Designing a minibinder against the bacterial addiction module toxin RelE

Target sequence: MRIFKYNKFSQFAKKHHLDDATLCKVVWEMEDGIIHADLGGGVFKQQVARKGQGKSGGYRVIVLYKISKLALFVHGFSKSDEDNISPAQEEKFKDLSRLYLGLSEKWLNKLAANKEFTEVRYDEKEK

Starting binder sequence: MKPEVSEDRERIISLIKQVIELIDAVEESGLEDEVSDKLGEIRSLFSVALEILQGDPPPTEEEIKVIQRMEELVRELKKEVAEKR

The two are predicted to dock like this:
């Protein structure tokens, strides 16, 4: 299982203190079958609680996901700051999903090496 | 005729797939040095094309110019690769 985030999503995660351990937890919950919203085409909208807060002040994240293969975080928003994503954004993410979830390991590595994506690493230093 | 936002996105995705195949073909044929200038420009524009694809539709006029230039370079590089095989 490999987990990545877009550069724009990395900025959102930094701004809102969503560390890599939190993102890994979202993916492992999805691997366990905990799906909050399946938008179709490998596109999912998942809830993320703010660390140290109840779930009422949480965030929504858009994940392009293929079970036991790949998760790519592409968009995030706070419930209080945005309505849902627009139909146009949803169609965009479905088209992106078809492109990115079909990439070879060679091209995933190339995109990560060129810093098009940042790989999310899970290790025993969870904080 | 009403251009669709999905038509622009399909165009960009098709272009990205063509670049992937073309770079793979260049690498498999050992032609990197023969086409290094065009290959370098295509790699630079590839990152821009990914940013355009990730952005809010529709692409700006400047972004469309980037896509058009990349399409031209892809056509030219395909021709050079075919000639050197």
């Amino acid at each position: 299982m490999r987990i990545f985030k877009y550069n724009k999503f990395s900025q959102f995660a930094k701004k809102h203190h969503l560390d890599d351990a939190t993102l890994c937890k979202v993916v492992w919950e999805m691997e366990d079958g905990i799906i909050h919203a399946d938008l179709g085409g490998g596109v999912f909208k998942q809830q993320v609680a703010r660390k140290g807060q109840g779930k009422s002040g949480g965030y929504r994240v858009i994940v392009l996901y293929k079970i036991s293969k790949l998760a790519l975080f592409v968009h995030g928003f706070s419930k209080s700051d945005e309505d849902n994503i627009s139909p146009a954004q949803e169609e965009k993410f479905k088209d992106l999903s078809r492109l990115y979830l079909g990439l070879s390991e060679k091209w995933l590595n190339k995109l990560a090496a060129n810093k098009e994506f940042t790989e999310v690493r899970y290790d025993e230093k969870e904080k | 005729m009403k251009p669709e936002v999905s038509e622009d996105r399909e165009r960009i995705i098709s272009l990205i797939k063509q670049v992937i195949e073309l770079i793979d073909a260049v690498e498999e044929s050992g032609l990197e040095d023969e086409v290094s200038d065009k290959l370098g420009e295509i790699r630079s524009l590839f990152s821009v094309a990914l940013e355009i694809l990730q952005g809010d539709p529709p692409p700006t006029e400047e972004e469309i110019k980037v896509i058009q230039r990349m399409e031209e370079l892809v056509r030219e590089l395909k021709k050079e690769v075919a000639e050197k095989r």

Every structure and binding effect described here is computed rather than measured, so even the plausible ones remain predictions.

Q: What would you expect if S6→R were applied to the starting binder?

A: Expect stronger predicted binding. In the binder's first helix, S6 has no lasting contact with RelE. The longer, positive arginine forms salt bridges with target E91 and D95, which probably outweigh its closeness to the positive target R98. This variant becomes the current lead.

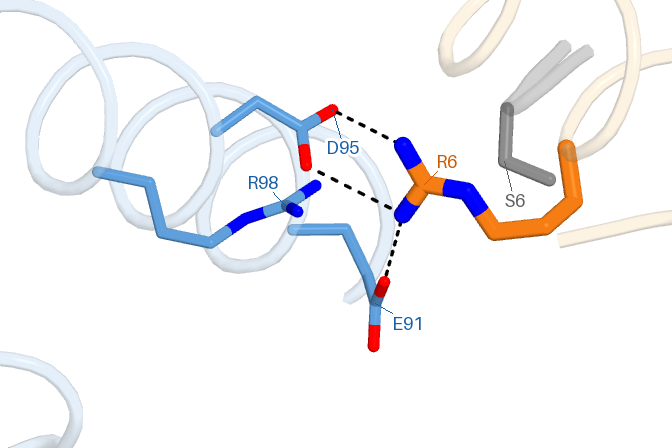
S6→R beside target E91, D95 and R98, with the old side chain in gray, the new one in orange and target residues in blue. Each close-up shows one of several predicted models, with close polar atoms joined by dashes; the text goes by what most predictions agree on, which may be fewer bonds.

Q: True or false: I20→M together with R43→Y strengthens predicted binding.

A: False; predicted binding is essentially unchanged. In the first helix, methionine keeps I20's contact with target W107 and also reaches target L103. In the second, tyrosine replaces R43's like-charge encounter with target K110 by a hydrogen bond. Both look helpful, yet the pair brings no gain and is set aside.

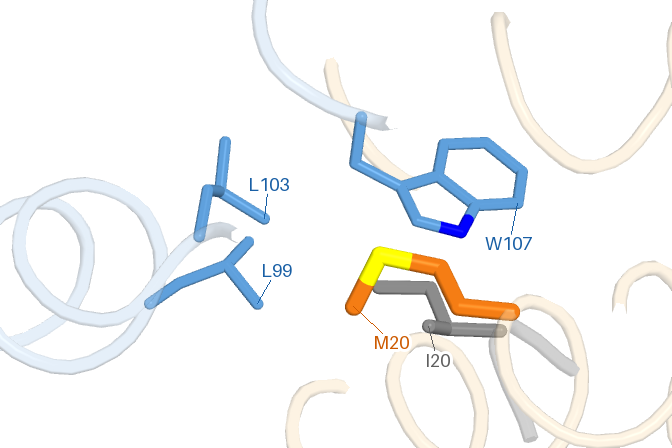
I20→M with target L99, L103 and W107.

Q: If the variant with L50→V and L53→W were made, would it lose grip on the target?

A: Yes, its predicted grip would loosen sharply. In the current lead's second helix, L50 rests against target Y100 and E116, and L53 against target L96. The variant cannot be placed reliably on RelE, so its contacts are unknown. Valine may be too short or tryptophan too bulky, and the pair is discarded.

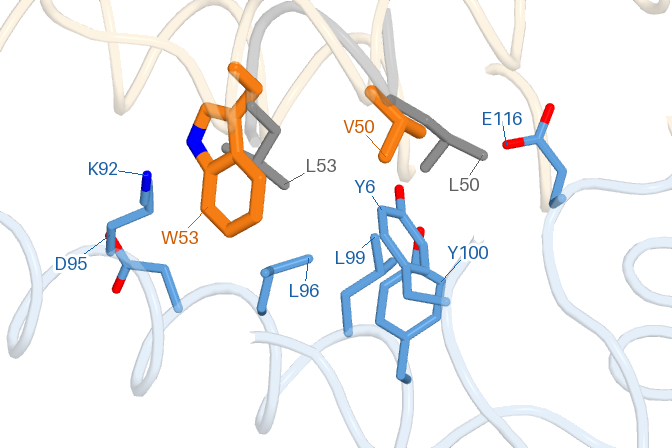
L53→W and L50→V with target Y6, K92, D95, L96, L99, Y100 and E116.

Q: Assess whether D33→E with E51→K damages predicted binding.

A: It doesn't; predicted binding improves. Both positions lie in the binder's second helix, and neither holds a steady contact with RelE before or after, so contacts don't explain the gain. Glutamate's greater liking for helices or the shift toward positive charge might contribute. Both mutations join S6→R in the current lead.

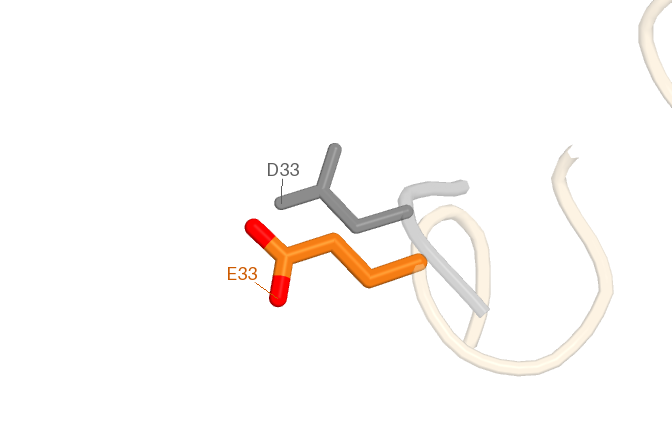
D33→E, with no target residue near enough to be drawn.

Q: What would you expect from applying K17→R and Q54→M to the current lead?

A: Expect roughly unchanged binding in the model. K17, in the first helix, only grazes target R98 and L99, while arginine hydrogen-bonds to the R98 backbone. At the end of the second helix, methionine gives up Q54's hydrogen bonds with target K92 and Y100, but gains a backbone hydrogen bond with target Y6 and nonpolar contact with target Y100 and F117. Gains and losses seem to cancel, and neither mutation is kept.

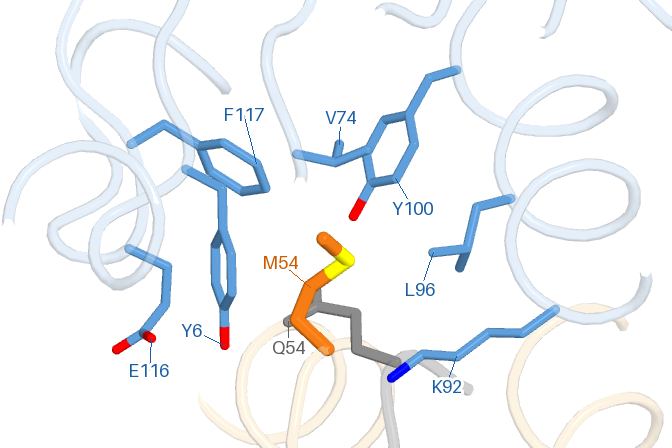
Q54→M with target Y6, V74, K92, L96, Y100, E116 and F117.

Q: True or false: R9→K combined with I20→A strengthens predicted binding.

A: False; predicted binding gets much weaker. In the first helix, R9 lies against target K92 and forms a salt bridge with target D95, whereas lysine hardly reaches D95. Alanine at 20 still meets target W107 and adds a backbone hydrogen bond, but offers far less nonpolar surface than isoleucine. Either change could be responsible, and both are dropped.

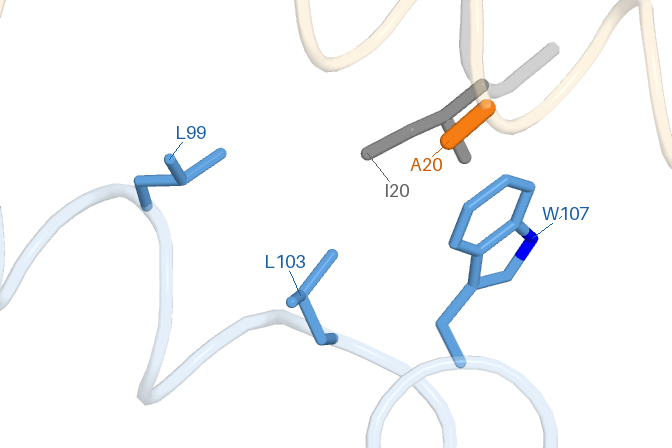
I20→A with target L99, L103 and W107.

Q: If the F46→Y variant were made, would it lose grip on the target?

A: Yes, its predicted grip would loosen. Either ring sits against target W107 from the binder's second helix, so the contacts alone don't account for the loss. The added hydroxyl may be awkward to accommodate in a nonpolar spot. The current lead keeps F46.

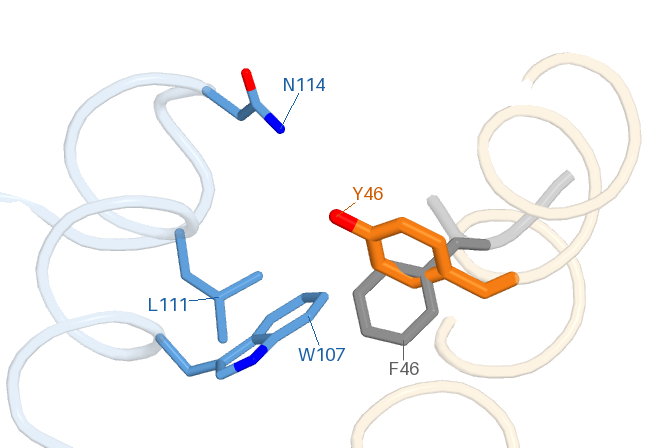
F46→Y with target W107, L111 and N114.

Q: Assess whether K17→R with M70→L damages predicted binding.

A: It doesn't; predicted binding is stable. Where the binder's K17 skims target R98 and L99, arginine this time simply sits near the like charge of R98. Position 70, in the third helix, makes no sustained target contact as either residue. Neither position appears to anchor the complex, and the current lead stands.

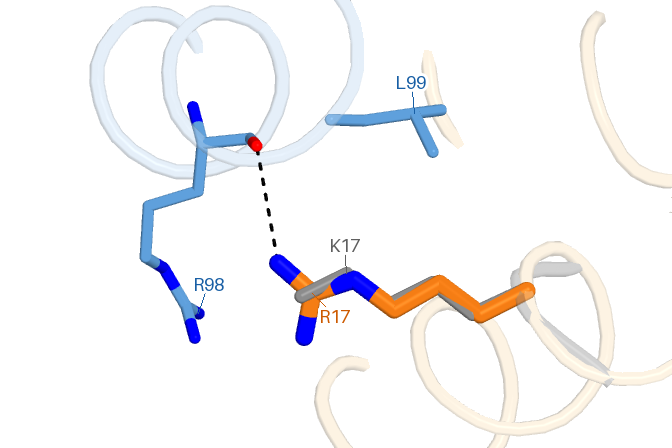
K17→R with target R98 and L99.

Q: What would you expect if Q54→M were applied by itself?

A: Expect about the same predicted binding. Methionine again trades glutamine's hydrogen bonds with target K92 and Y100 for a backbone hydrogen bond with target Y6, and nestles among target Y6, L96, Y100 and F117. Elsewhere, binder R9 gains a salt bridge with target E91, while binder E27 and D56 lose theirs with target K110 and K92. The site appears to accept polar or nonpolar chemistry, and Q54 stays.

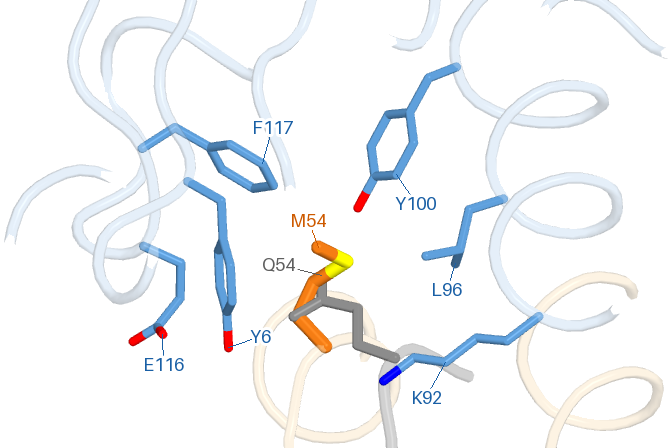
Q54→M with target Y6, K92, L96, Y100, E116 and F117.

Q: True or false: I16→P strengthens predicted binding.

A: False; predicted binding falls steeply. Proline touches target L99 just as isoleucine does, but it lacks the backbone hydrogen needed in the middle of the first helix. A distorted helix is the likely cause, and would fit binder D24 no longer lying against target W107. The mutation is rejected.

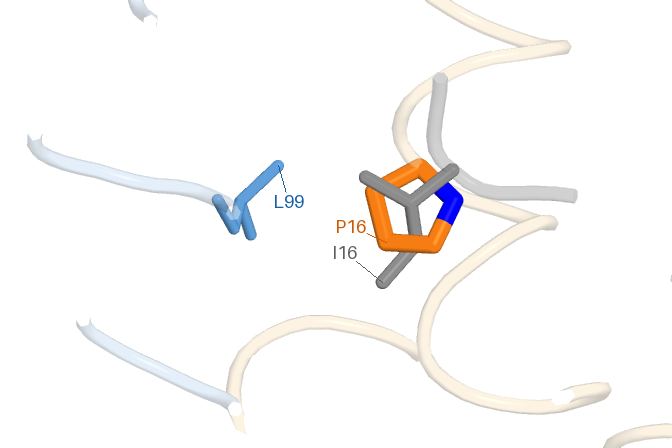
I16→P with target L99.

Q: Would an I20→F variant lose grip on the target?

A: Yes, its grip is predicted to slacken. Phenylalanine extends from target W107 to target L99 and L103, but binder F46 loses its own contact with W107. The rigid ring may crowd a space that isoleucine, or the flexible methionine of round 2, fits more easily. I20 remains.

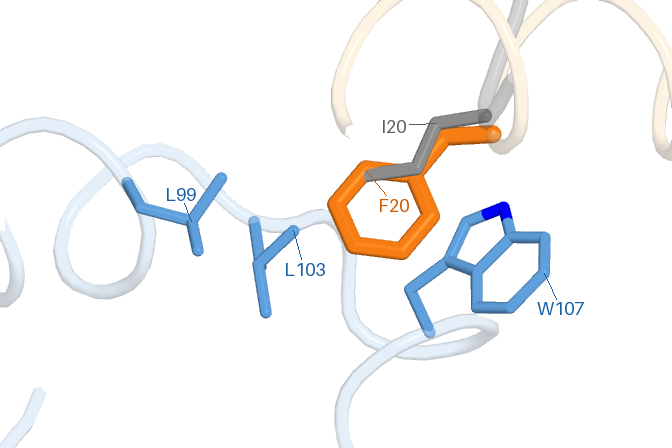
I20→F with target L99, L103 and W107.

Q: Assess whether D24→W with F46→M damages predicted binding.

A: It does; predicted binding suffers badly. D24, in the first helix, forms a salt bridge with target K106 and both hydrogen-bonds to and rests against target W107. Tryptophan merely leans on K106, while methionine at 46 preserves the phenylalanine's contact with W107. The lost polar interactions are a plausible cause, though this pair cannot separate the mutations. Neither is retained.

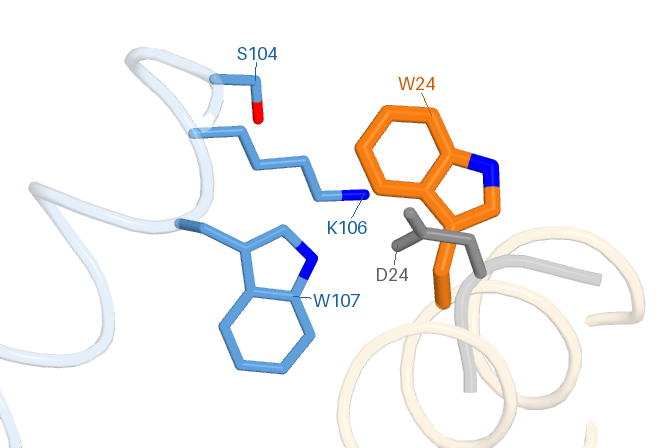
D24→W with target S104, K106 and W107.

Q: What would you expect if L53→S and D56→A were applied together?

A: Expect much weaker predicted binding. Small, polar serine only brushes target K92 and L96, where L53 sat firmly against L96. In the loop after the second helix, alanine cannot keep D56's salt bridge with target K92. Binder R6 and E10 also lose salt bridges with target D95 and R98, suggesting that the disturbance spreads. The current lead is unchanged.

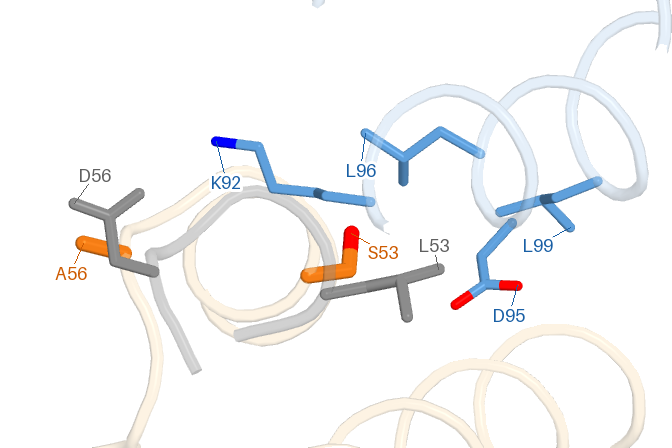
L53→S and D56→A with target K92, D95, L96 and L99.

Q: True or false: I16→M strengthens predicted binding.

A: False; predicted binding is much the same. Methionine takes over isoleucine's contact with target L99, although binder Q54 slips away from target Y6. Taken with the proline result, this suggests that position 16 needs a nonpolar residue that suits a helix more than one exact shape. I16 is kept.

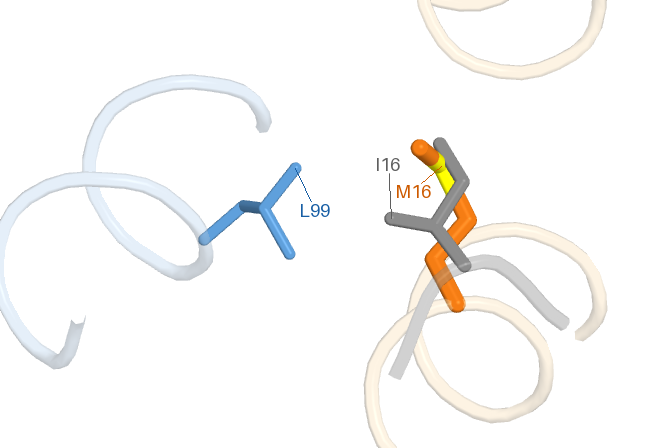
I16→M with target L99.

Q: If the D24→P variant were made, would it lose grip on the target?

A: Yes, its modelled grip would weaken. Proline loses the salt bridge with target K106 and the hydrogen bond to target W107, which it now scarcely meets. It may also bend the first helix. Binder I13 and K17 settle against target L99, but binder L50 and L53 lose contact with target E116 and L96. D24 stays.

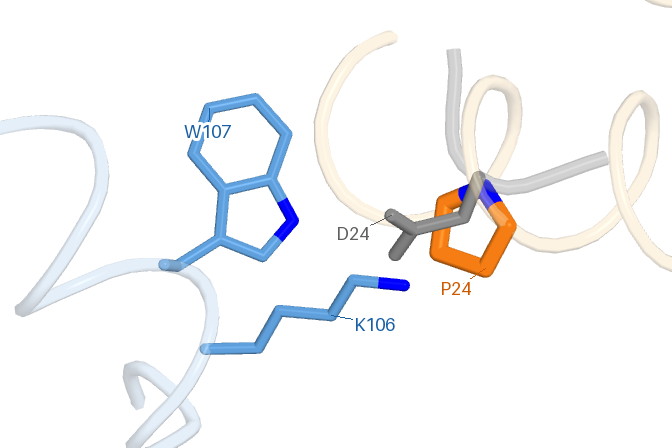
D24→P with target K106 and W107.

Q: Assess whether I23→M with L50→I damages predicted binding.

A: It does; predicted binding suffers. In the first helix, methionine maintains I23's contact with target W107. Isoleucine at 50 only skims target L99, Y100 and E116, whereas leucine sits against the latter pair, and binder E27 loses its salt bridge with target K110. Like valine in round 3, isoleucine branches near the backbone and may fit poorly, but neither is tried alone. The pair is not adopted.

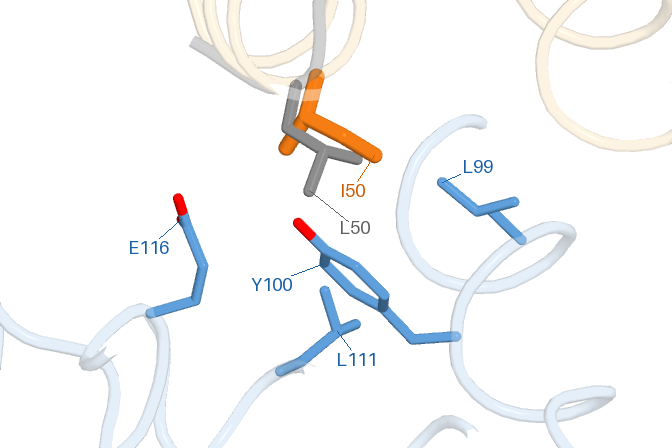
L50→I with target L99, Y100, L111 and E116.

Q: What would you expect if D24→F were applied to the current lead?

A: Expect far weaker predicted binding. The model finds no dependable arrangement for this complex, so the new contacts cannot be read. Phenylalanine can supply neither aspartate's charge for target K106 nor its hydrogen bond to target W107. With the tryptophan and proline variants, this suggests that the site favors a small acidic side chain, and D24 is retained.

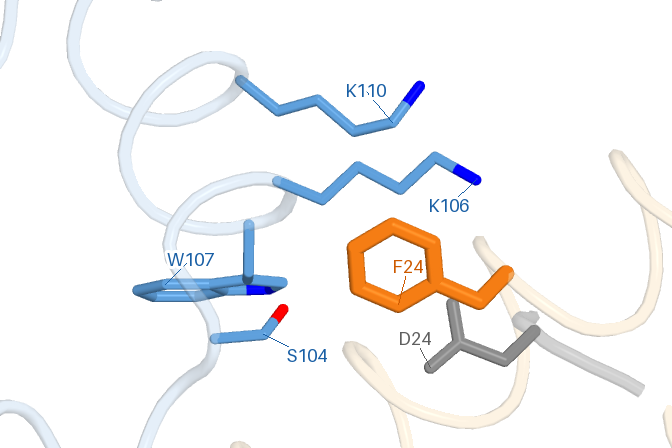
D24→F with target S104, K106, W107 and K110.

Q: True or false: M1→K together with D56→N strengthens predicted binding.

A: False; predicted binding gets weaker. M1, at the binder's tip, lies against target E91 and makes a backbone hydrogen bond with it. Lysine hardly engages E91 despite their opposite charges. Neutral asparagine at 56 loses the salt bridge with target K92, as alanine did. Either loss may matter, and neither mutation is carried forward.

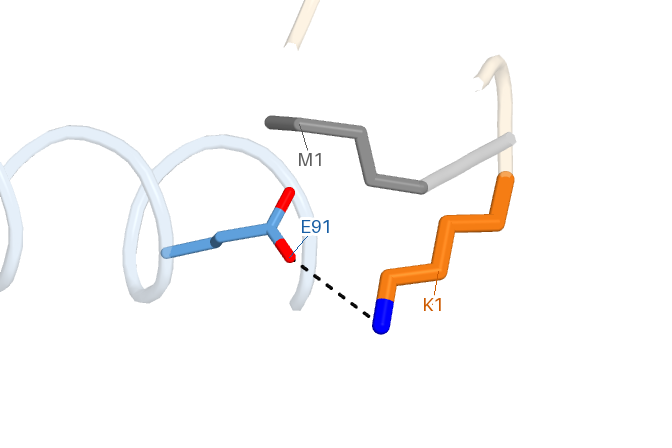
M1→K with target E91.

The best design overall comes from round 4. It carries S6→R, D33→E and E51→K, has a confidently modelled interface, and is predicted to bind far better than the starting binder.

Final binder sequence: MKPEVREDRERIISLIKQVIELIDAVEESGLEEEVSDKLGEIRSLFSVALKILQGDPPPTEEEIKVIQRMEELVRELKKEVAEKR

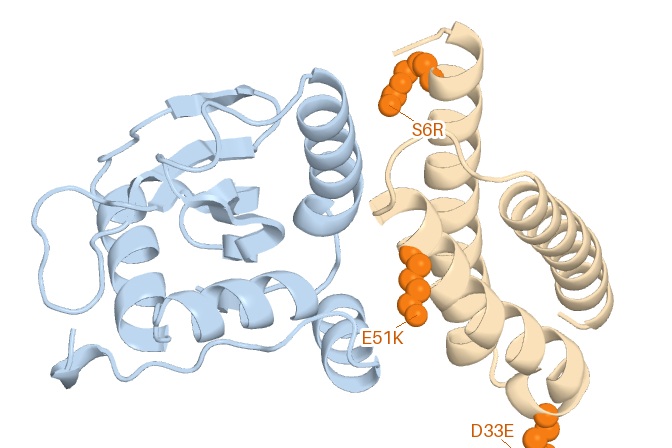
The whole final complex, with the target in pale blue, the binder in pale orange and the side chains that differ from the start as orange spheres.

On RelE, the predictions favor a nonpolar center flanked by matched charges, presented by the binder's first and second helices. Binder I20, I23 and F46 gather around target W107, I16 covers target L99, and L50 and L53 meet target Y100 and L96. Medium-sized nonpolar side chains suit 16 and 20, and phenylalanine suits 46. Leucine is the safer choice at 50 and 53, though that evidence comes from paired mutations.

At one edge, the predictions favor arginine at binder position 6 for target E91 and D95, and probably R9 and D56 for target D95 and K92. At the other, they favor binder D24 facing target K106 and W107, with E27 nearby to pair with target K106 and K110. Binder E33 and K51 help as a pair for reasons that remain unclear, while 17 and 54 tolerate the substitutions tried. The changes to avoid are proline in the first helix, aromatic rings at 20 or 24, and a ring hydroxyl at 46.